A tryptophan, flanked along its helix by acidic and small side chains, marked the site on the YdhG-like domain-containing protein from Winkia against which this nanobody was designed. All structures and binding changes here were computed, not observed in an experiment.

Target sequence: MADISIFKDFIASVSEGEARDSYAGLLEWVATKFPELEPVIKWNKPMFLLDGTFIFGLYAATKHMSVAVEKNIFEQFLPKIEQAGYTHGKKLFRIRYDQETNYDLLEEILRAQIEDKRGLDRFWK

Starting nanobody: QLQLVESGGGLVQAGGSMRLSCAASRNVFFYSMGWHRQAPGKQRELVAKIYLDSPEYADSVKGRFTISRDNTKNTVYLQMNSLKVEDTAVYYCAATLSSLTPPYWGQGTQVTVSS

This is the structural model for those sequences.
């Protein structure tokens, strides 16, 4: 398992039990599955970068976590996000802590973000 | 809420083999699943763990013990070969989603290796 201690205070802010396990587990999975991504804190938010460019954000709320990606990738995956049963805004979607986390979908999204950002040098697209 | 139930322990002679099972109450594919043991008068120690099909072993069991999982049965196994008297302990199954969260623990199963 990867070292995600940079995120320890964000993890501790989530209620102990299934909620904290889901939030910490997804952060751990991203860090372990995609070791090329750098975990950082930007604007008081947990994020993962590829060579200084934004790939993935995971923002805790009381009953859900919000997945943040770039708008173009969000729009590409919007049908699958809705099919998974996740509510969403314009470029983020919400996984309730009592919902099943769709790791297959998250892997597809992360790989699409990485490929879209490869060779870029600006934080945002 | 996640429940873990160990089985397969018992008495075995030195040099023998034994397989432990840990049945989980729900899907644990994305958990780090592990086996710990505690001998009388000693601290609980990690024996083996597996995360995303990557196993790790304590030095004292490398080459003798194998951890595996069957995700269709939500079950994790510890195959113990070439058992030694010093392997005598209570063996506990553990499940962790993150290095920063407490594990879920089973109740343990006794393994006794006689000379």
């Amino acid at each position: 398992m990867a070292d995600i201690s940079i995120f320890k205070d964000f993890i501790a802010s989530v209620s102990e039990g299934e909620a904290r396990d889901s939030y910490a587990g997804l952060l751990e999975w991203v860090a372990t599955k995609f070791p090329e991504l750098e975990p950082v804190i930007k604007w008081n938010k947990p994020m993962f970068l590829l060579d200084g460019t934004f790939i993935f954000g995971l923002y805790a709320a009381t009953k859900h976590m919000s997945v943040a990606v770039e708008k173009n990738i969000f729009e590409q995956f919007l049908p699958k996000i809705e099919q998974a049963g996740y509510t969403h805004g314009k470029k983020l979607f919400r996984i309730r802590y009592d919902q099943e986390t769709n790791y297959d979908l998250l892997e597809e999204i992360l790989r699409a973000q990485i490929e879209d950002k490869r060779g870029l040098d600006r934080f945002w697209k | 809420q996640l429940q873990l139930v160990e089985s397969g322990g018992g008495l075995v002679q030195a040099g023998g083999s034994m397989r432990l099972s840990c049945a989980a109450s729900r899907n644990v594919f994305f958990y780090s699943m592990g086996w710990h043991r505690q001998a009388p008068g000693k601290q609980r120690e990690l024996v083996a763990k597996i995360y995303l099909d990557s196993p790790e072993y304590a030095d004292s069991v490398k080459g003798r013990f194998t951890i595996s999982r069957d995700n269709t049965k939500n079950t994790v196994y510890l195959q113990m070969n070439s058992l030694k008297v010093e392997d005598t302990a209570v063996y506990y199954c553990a499940a962790t989603l993150s290095s920063l969260t407490p594990p879920y623990w089973g109740q343990g199963t006794q393994v006794t290796v006689s000379s």

Numbering ran sequentially along each chain, without an antibody scheme. In the starting design, the first incumbent, binder Phe30 and Leu52 lay against that tryptophan, target Trp29, while binder Tyr51 touched target Met1 and Thr32. From CDR3, Leu97 and Tyr104 met target Asp21, and Leu100 reached target Ile4 and Lys8.

Introducing R26N+Y104V gave a large decline in predicted binding. Binder Arg26 in CDR1 had held no steady contact, whereas Tyr104 had rested on target Asp21 and hydrogen-bonded to it. Valine cannot supply that bond, a plausible cause, but the variant could not be placed reliably and the mutations were not separated.

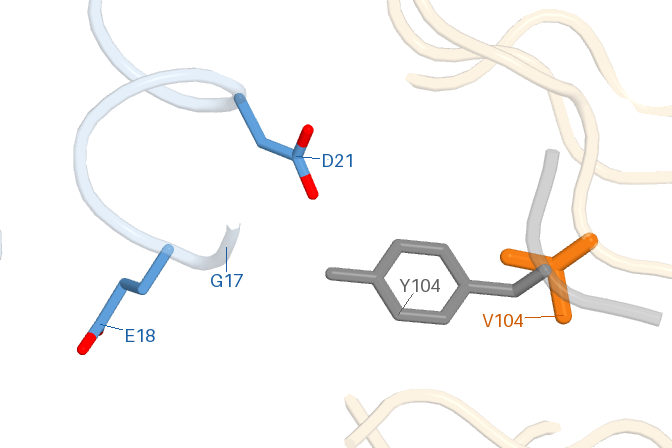
Y104V near target Gly17, Glu18 and Asp21, with the old side chain gray, the new one orange and target residues blue. The close-ups each come from a single predicted structure, whose polar contacts are dashed; the text follows the consensus of the predictions, so the two can differ.

The L97R+L100F variant was expected to bind more weakly than the incumbent. Both CDR3 leucines gave way to larger residues, a charged one at the contact with target Asp21 and an aromatic one at target Ile4 and Lys8. No dependable structure emerged to show which was less well tolerated.

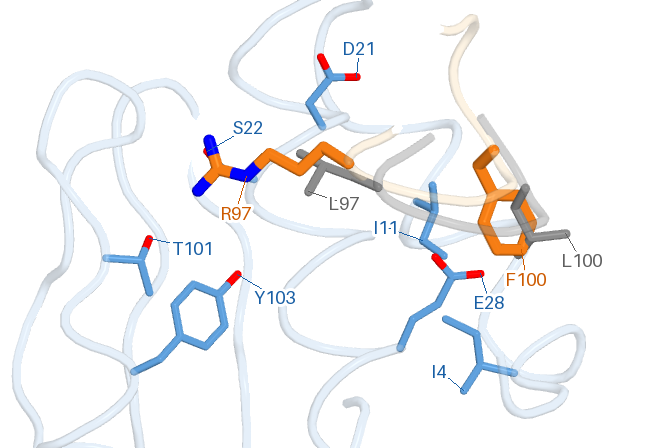
L97R+L100F with target residues including Ile4, Ile11, Asp21 and Glu28.

With F29Y+F30I, the nanobody was predicted to bind far more strongly, and it became the incumbent. Binder Phe29 had lacked a steady partner, but Tyr29 packed against target Trp29 and Tyr103 and hydrogen-bonded to the tryptophan. Binder Ile30 kept its predecessor's contact with target Tyr103 and traded Trp29 for Asp21 and Gly25.

Elsewhere, binder Arg26 gained packing on target Glu18 and a salt bridge to Asp21, which also accepted a hydrogen bond from binder Tyr31. Binder Ser98 and Thr101 let go of target Ala24 and Arg20. CDR1 seemed to have settled more fully onto the helix, though neither mutation could be credited alone.

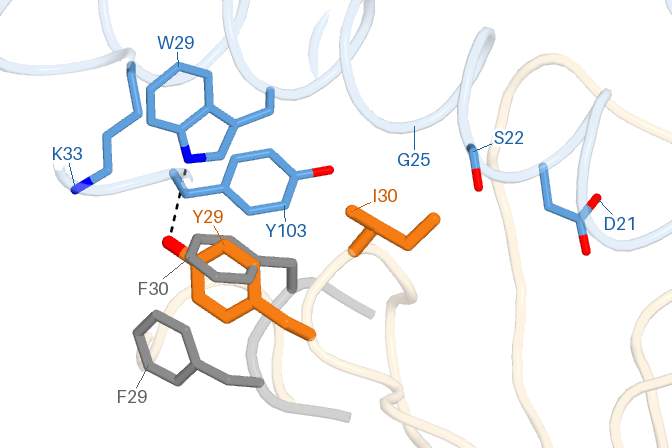
F29Y+F30I beside target Asp21, Gly25, Trp29 and Tyr103.

According to the model, L97A increased binding, and it was carried forward. Alanine still touched target Asp21, as leucine had. Binder Ser98 and Thr101 regained target Ala24 and Arg20, although binder Ile30 left target Asp21 and binder Ser98 lost a backbone hydrogen bond to target Glu28. The smaller side chain probably let CDR3 sit more comfortably against the helix.

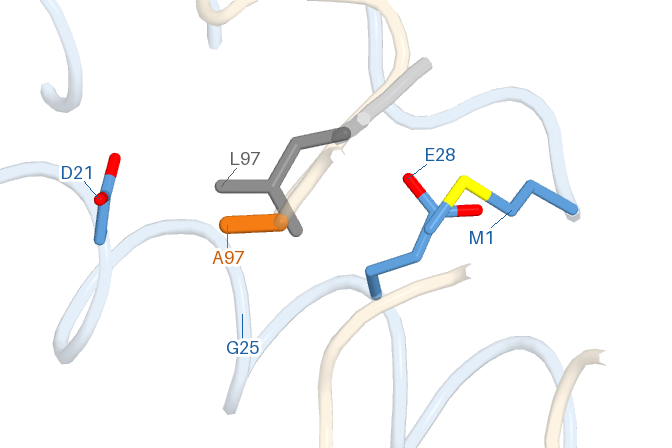
L97A among target Met1, Asp21, Gly25 and Glu28.

Introducing Y51L+A97R brought a steep fall in computed binding. It removed the CDR2 ring that had lain on target Met1 and Thr32 and replaced the small alanine at target Asp21 with a long, charged chain. Either could have hurt, and the modelled complex was too uncertain to interpret.

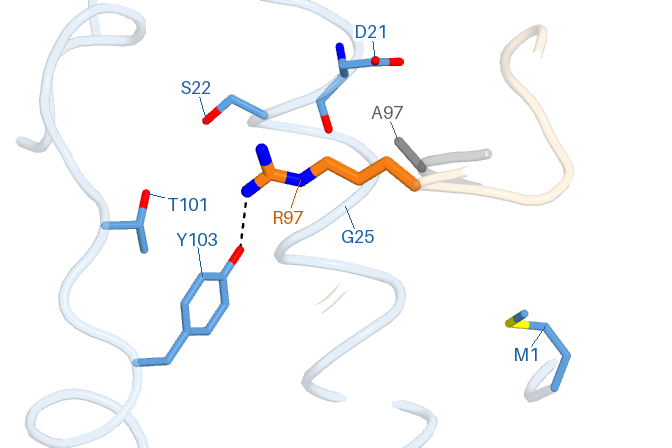
A97R with target residues including Met1, Asp21, Ser22 and Gly25.

Weaker binding than the incumbent's was expected of A97K+T101Y. Binder Lys97 formed a salt bridge with target Asp21, and binder Tyr101 added target Ile11 to the existing Arg20 contact. However, binder Ser98 lost target Ala24 and its hydrogen bond to Glu28, while binder Leu100 exchanged target Ile4 for Ser5. The added bulk may have displaced the loop enough to outweigh the charge pairing.

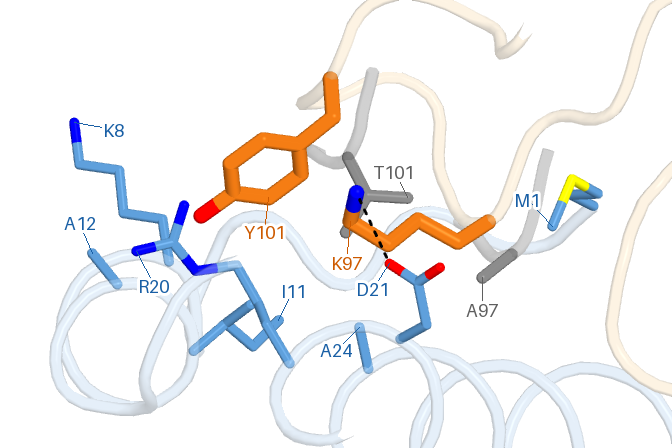
A97K+T101Y near target Ile11, Arg20, Asp21 and Ala24.

The P55I variant bound about as strongly as the incumbent in the prediction and was not kept. Neither proline nor isoleucine at this CDR2 position made steady contact with the target, which likely explained the indifference. A new touch of binder Leu100 on target Ser5 brought no evident benefit.

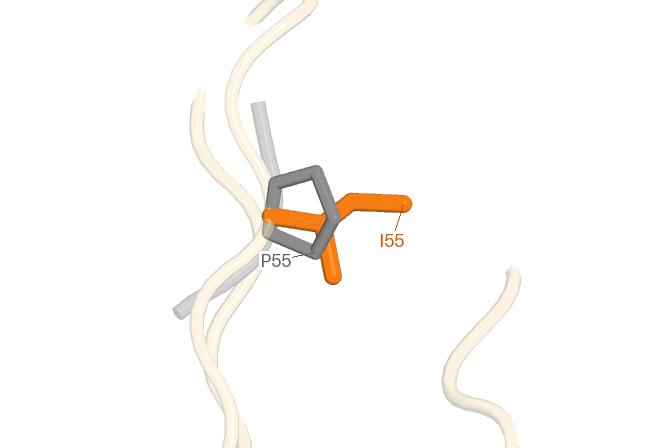
P55I, with no target residue close enough to be drawn.

In the model, Y51H decreased binding. Binder His51 packed on target Met1 and Thr32 just as tyrosine had, and binder Leu100 picked up target Ser5, so the contacts did not explain the loss. Perhaps the smaller, more polar ring covered the methionine and threonine less effectively.

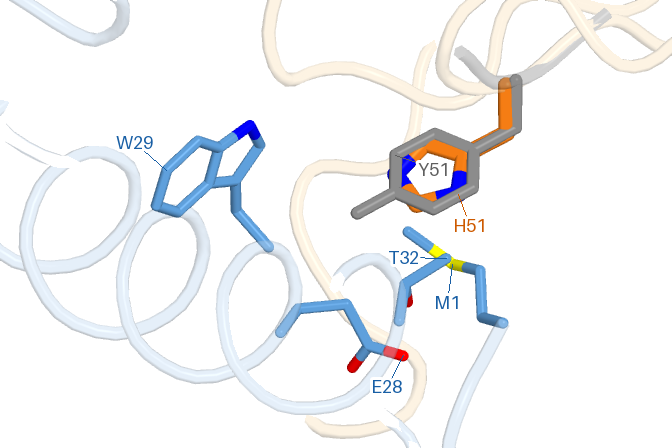
Y51H beside target Met1, Glu28, Trp29 and Thr32.

Introducing Y51L+L100F produced a large drop in predicted binding. Binder Phe100 spread beyond target Ile4 and Lys8 to Ser5 and Ile11, but binder Leu51 held neither target Met1 nor Thr32. Binder Ser32 also lost target Met1, and binder Ser98 its hydrogen bond to target Glu28. Together with Y51H, this suggested that position 51 needed tyrosine's reach, although a cost from phenylalanine could not be excluded.

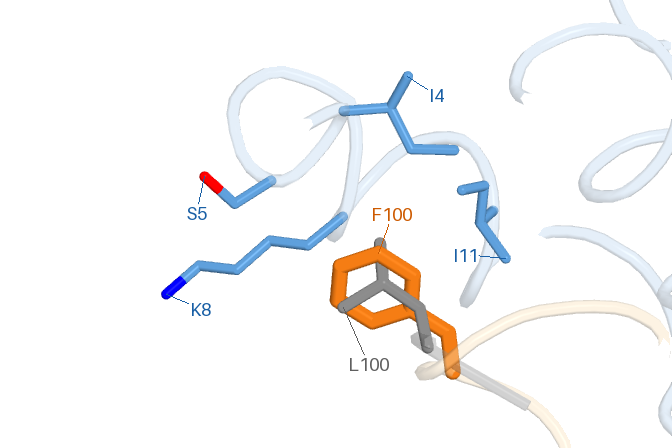
L100F with target Ile4, Ser5, Lys8 and Ile11.

The A97Q variant was expected to bind far more weakly than the incumbent. Glutamine kept the contact with target Asp21, and binder Leu100 gained target Ile11, but CDR1 suffered. Binder Tyr29 lost both its packing and its hydrogen bond with target Trp29, and binder Arg26 left target Glu18. This single mutation implied that position 97 had little spare room, and that crowding there could disturb a neighbouring loop.

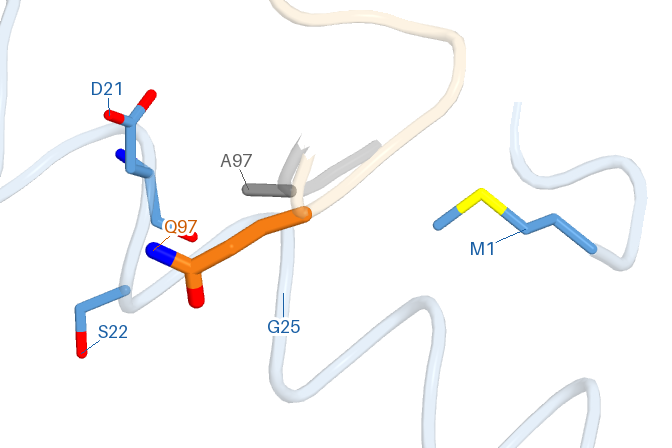
A97Q among target Met1, Asp21, Ser22 and Gly25.

With T96N, computed binding was about as strong as before, and the incumbent stayed. Threonine and asparagine at this CDR3 position both merely grazed target Met1, and the only gain was binder Leu100 touching target Ser5. The side chain seemed too peripheral to matter much.

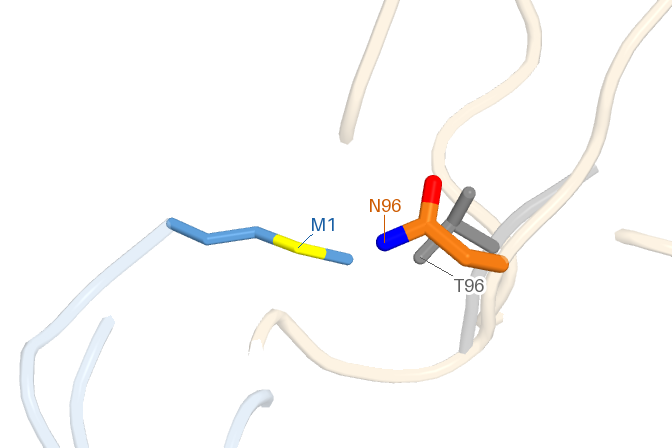
T96N near target Met1.

According to the model, S98Y left binding essentially unaffected, so it was not retained. Binder Ser98 had touched target Ala24 and hydrogen-bonded to Glu28; tyrosine packed on both, and on target Ile4 and Ile11. Binder Ser99 gained hydrogen bonds with target Ala2 and Glu28, each involving backbone. In exchange, binder Leu100 lost target Ile4 and Lys8, and binder Thr101 lost target Arg20. The gains and losses apparently cancelled.

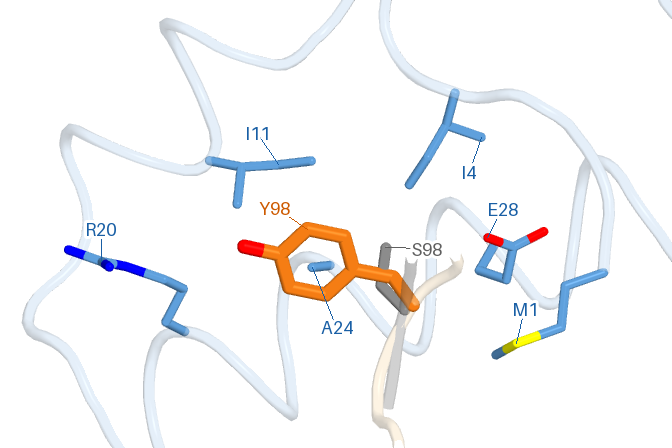
S98Y with target residues including Ile4, Ile11, Ala24 and Glu28.

Introducing V28I+T101L improved predicted binding, and this variant became the incumbent. Binder position 28 in CDR1 had no steady target contact before or after, while Leu101 lay on target Arg20 as threonine had. Binder Leu100 gained target Ser5, and binder Ser98 lost target Ala24. Leucine may have covered the aliphatic stem of the arginine better, but an indirect contribution from binder Ile28 was also possible.

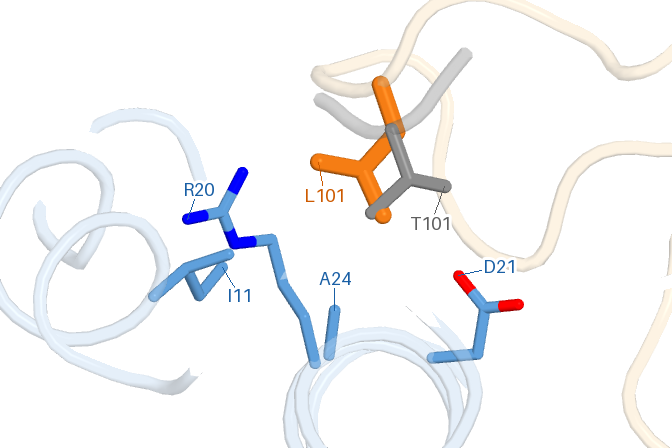
T101L beside target Ile11, Arg20, Asp21 and Ala24.

The R26S+T96V variant was expected to bind about as tightly as the incumbent, which stayed in place. Binder Ser26 hydrogen-bonded to target Glu18, replacing arginine's packing there and its salt bridge with target Asp21. Binder Val96, like threonine, only brushed target Met1. The salt bridge thus appeared replaceable, at least in this pairing.

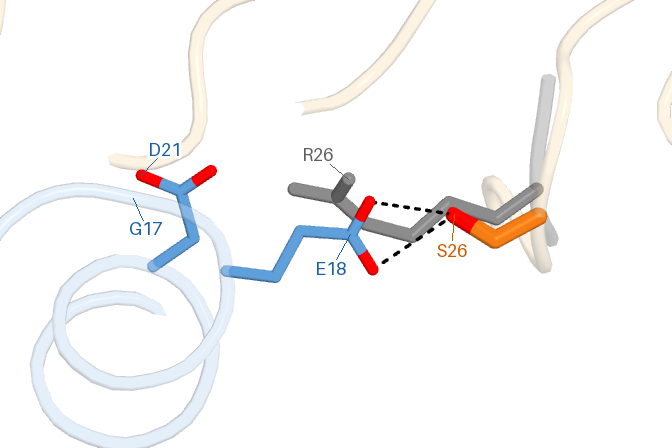
R26S near target Gly17, Glu18 and Asp21.

With A97R+L101G, the nanobody was predicted to bind far more weakly than the incumbent. Binder Arg97 added a salt bridge to target Asp21, but Gly101 had no side chain to lay on target Arg20. Binder Leu100 traded target Ser5 and Lys8 for Ile11, and binder Tyr51 lost a hydrogen bond to the backbone of target Trp29. Crowding at 97, lost packing at 101 and glycine's flexibility could all have contributed.

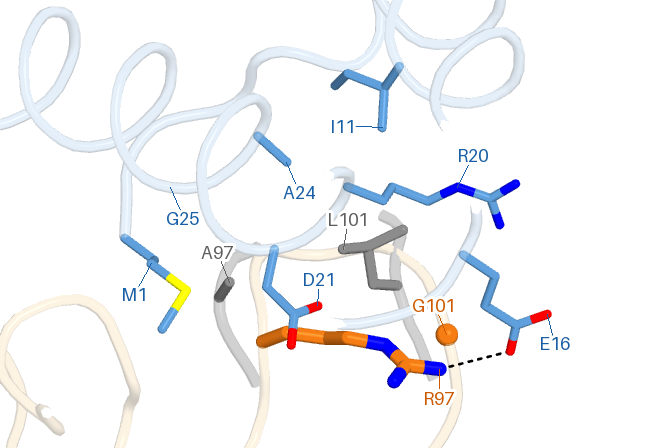
A97R+L101G with target residues including Ile11, Arg20, Asp21 and Gly25.

In the model, Y31A+S98T decreased binding. Binder Tyr31 had packed against target Asp21 and hydrogen-bonded to it, and alanine did neither. Binder Thr98 kept serine's hydrogen bond to target Glu28 and added packing there, while binder Tyr51 lost its bond to the target Trp29 backbone. Removing the tyrosine at 31 looked the likelier cause, though it was not tested alone.

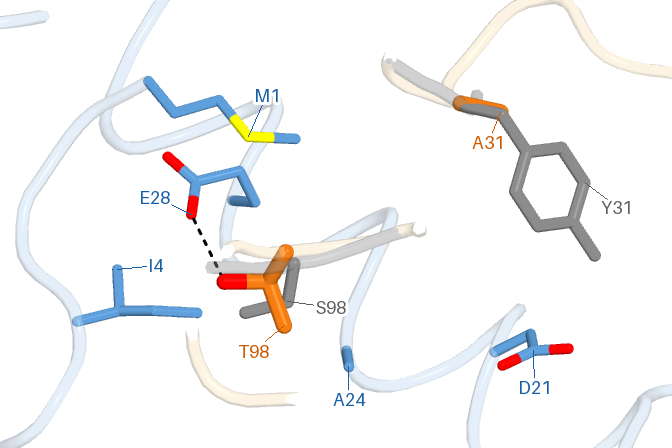
Y31A+S98T near target Met1, Ile4, Asp21, Ala24 and Glu28.

The best design overall carried F29Y+F30I, L97A and V28I+T101L. It was predicted to bind far better than the start, with a confidently modelled interface.

Final nanobody: QLQLVESGGGLVQAGGSMRLSCAASRNIYIYSMGWHRQAPGKQRELVAKIYLDSPEYADSVKGRFTISRDNTKNTVYLQMNSLKVEDTAVYYCAATASSLLPPYWGQGTQVTVSS

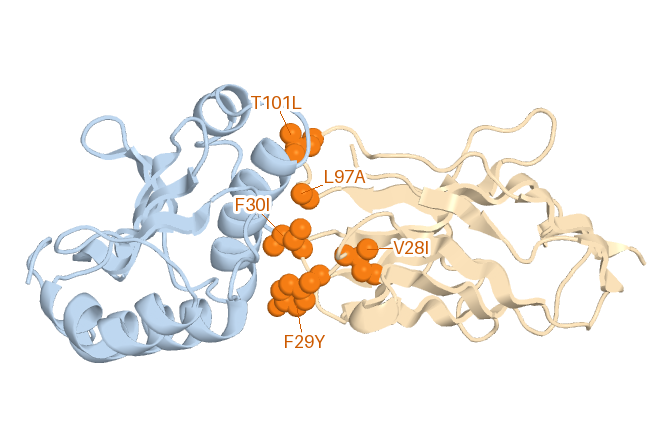
The whole final complex, with the target pale blue, the binder pale orange and side chains that differ from the start as orange spheres.

The predictions favored aromatic and aliphatic cover around target Trp29 and Tyr103, supplied by binder Tyr29 paired with Ile30, and by Leu52, which was never varied. At binder position 51 they preferred tyrosine, which spanned target Met1 and Thr32 and bonded to the Trp29 backbone. The target's acids were well served by neutral hydrogen-bond donors: binder Tyr31 and Tyr104 at target Asp21, and binder Ser98 at target Glu28. CDR3 did best with a small alanine at 97 and leucines at 100 and 101, facing the target's N-terminal stretch and Arg20.

Above all, the predictions argued against long side chains at binder position 97, even those offering a salt bridge. Variants that shrank binder Tyr31, Tyr51, Leu101 or Tyr104 also fell behind, although only position 51 was tested alone. The substitutions tried at 55 and 96 made little difference, and larger rings in CDR3 brought no predicted gain when their new contacts came with the loss of existing ones.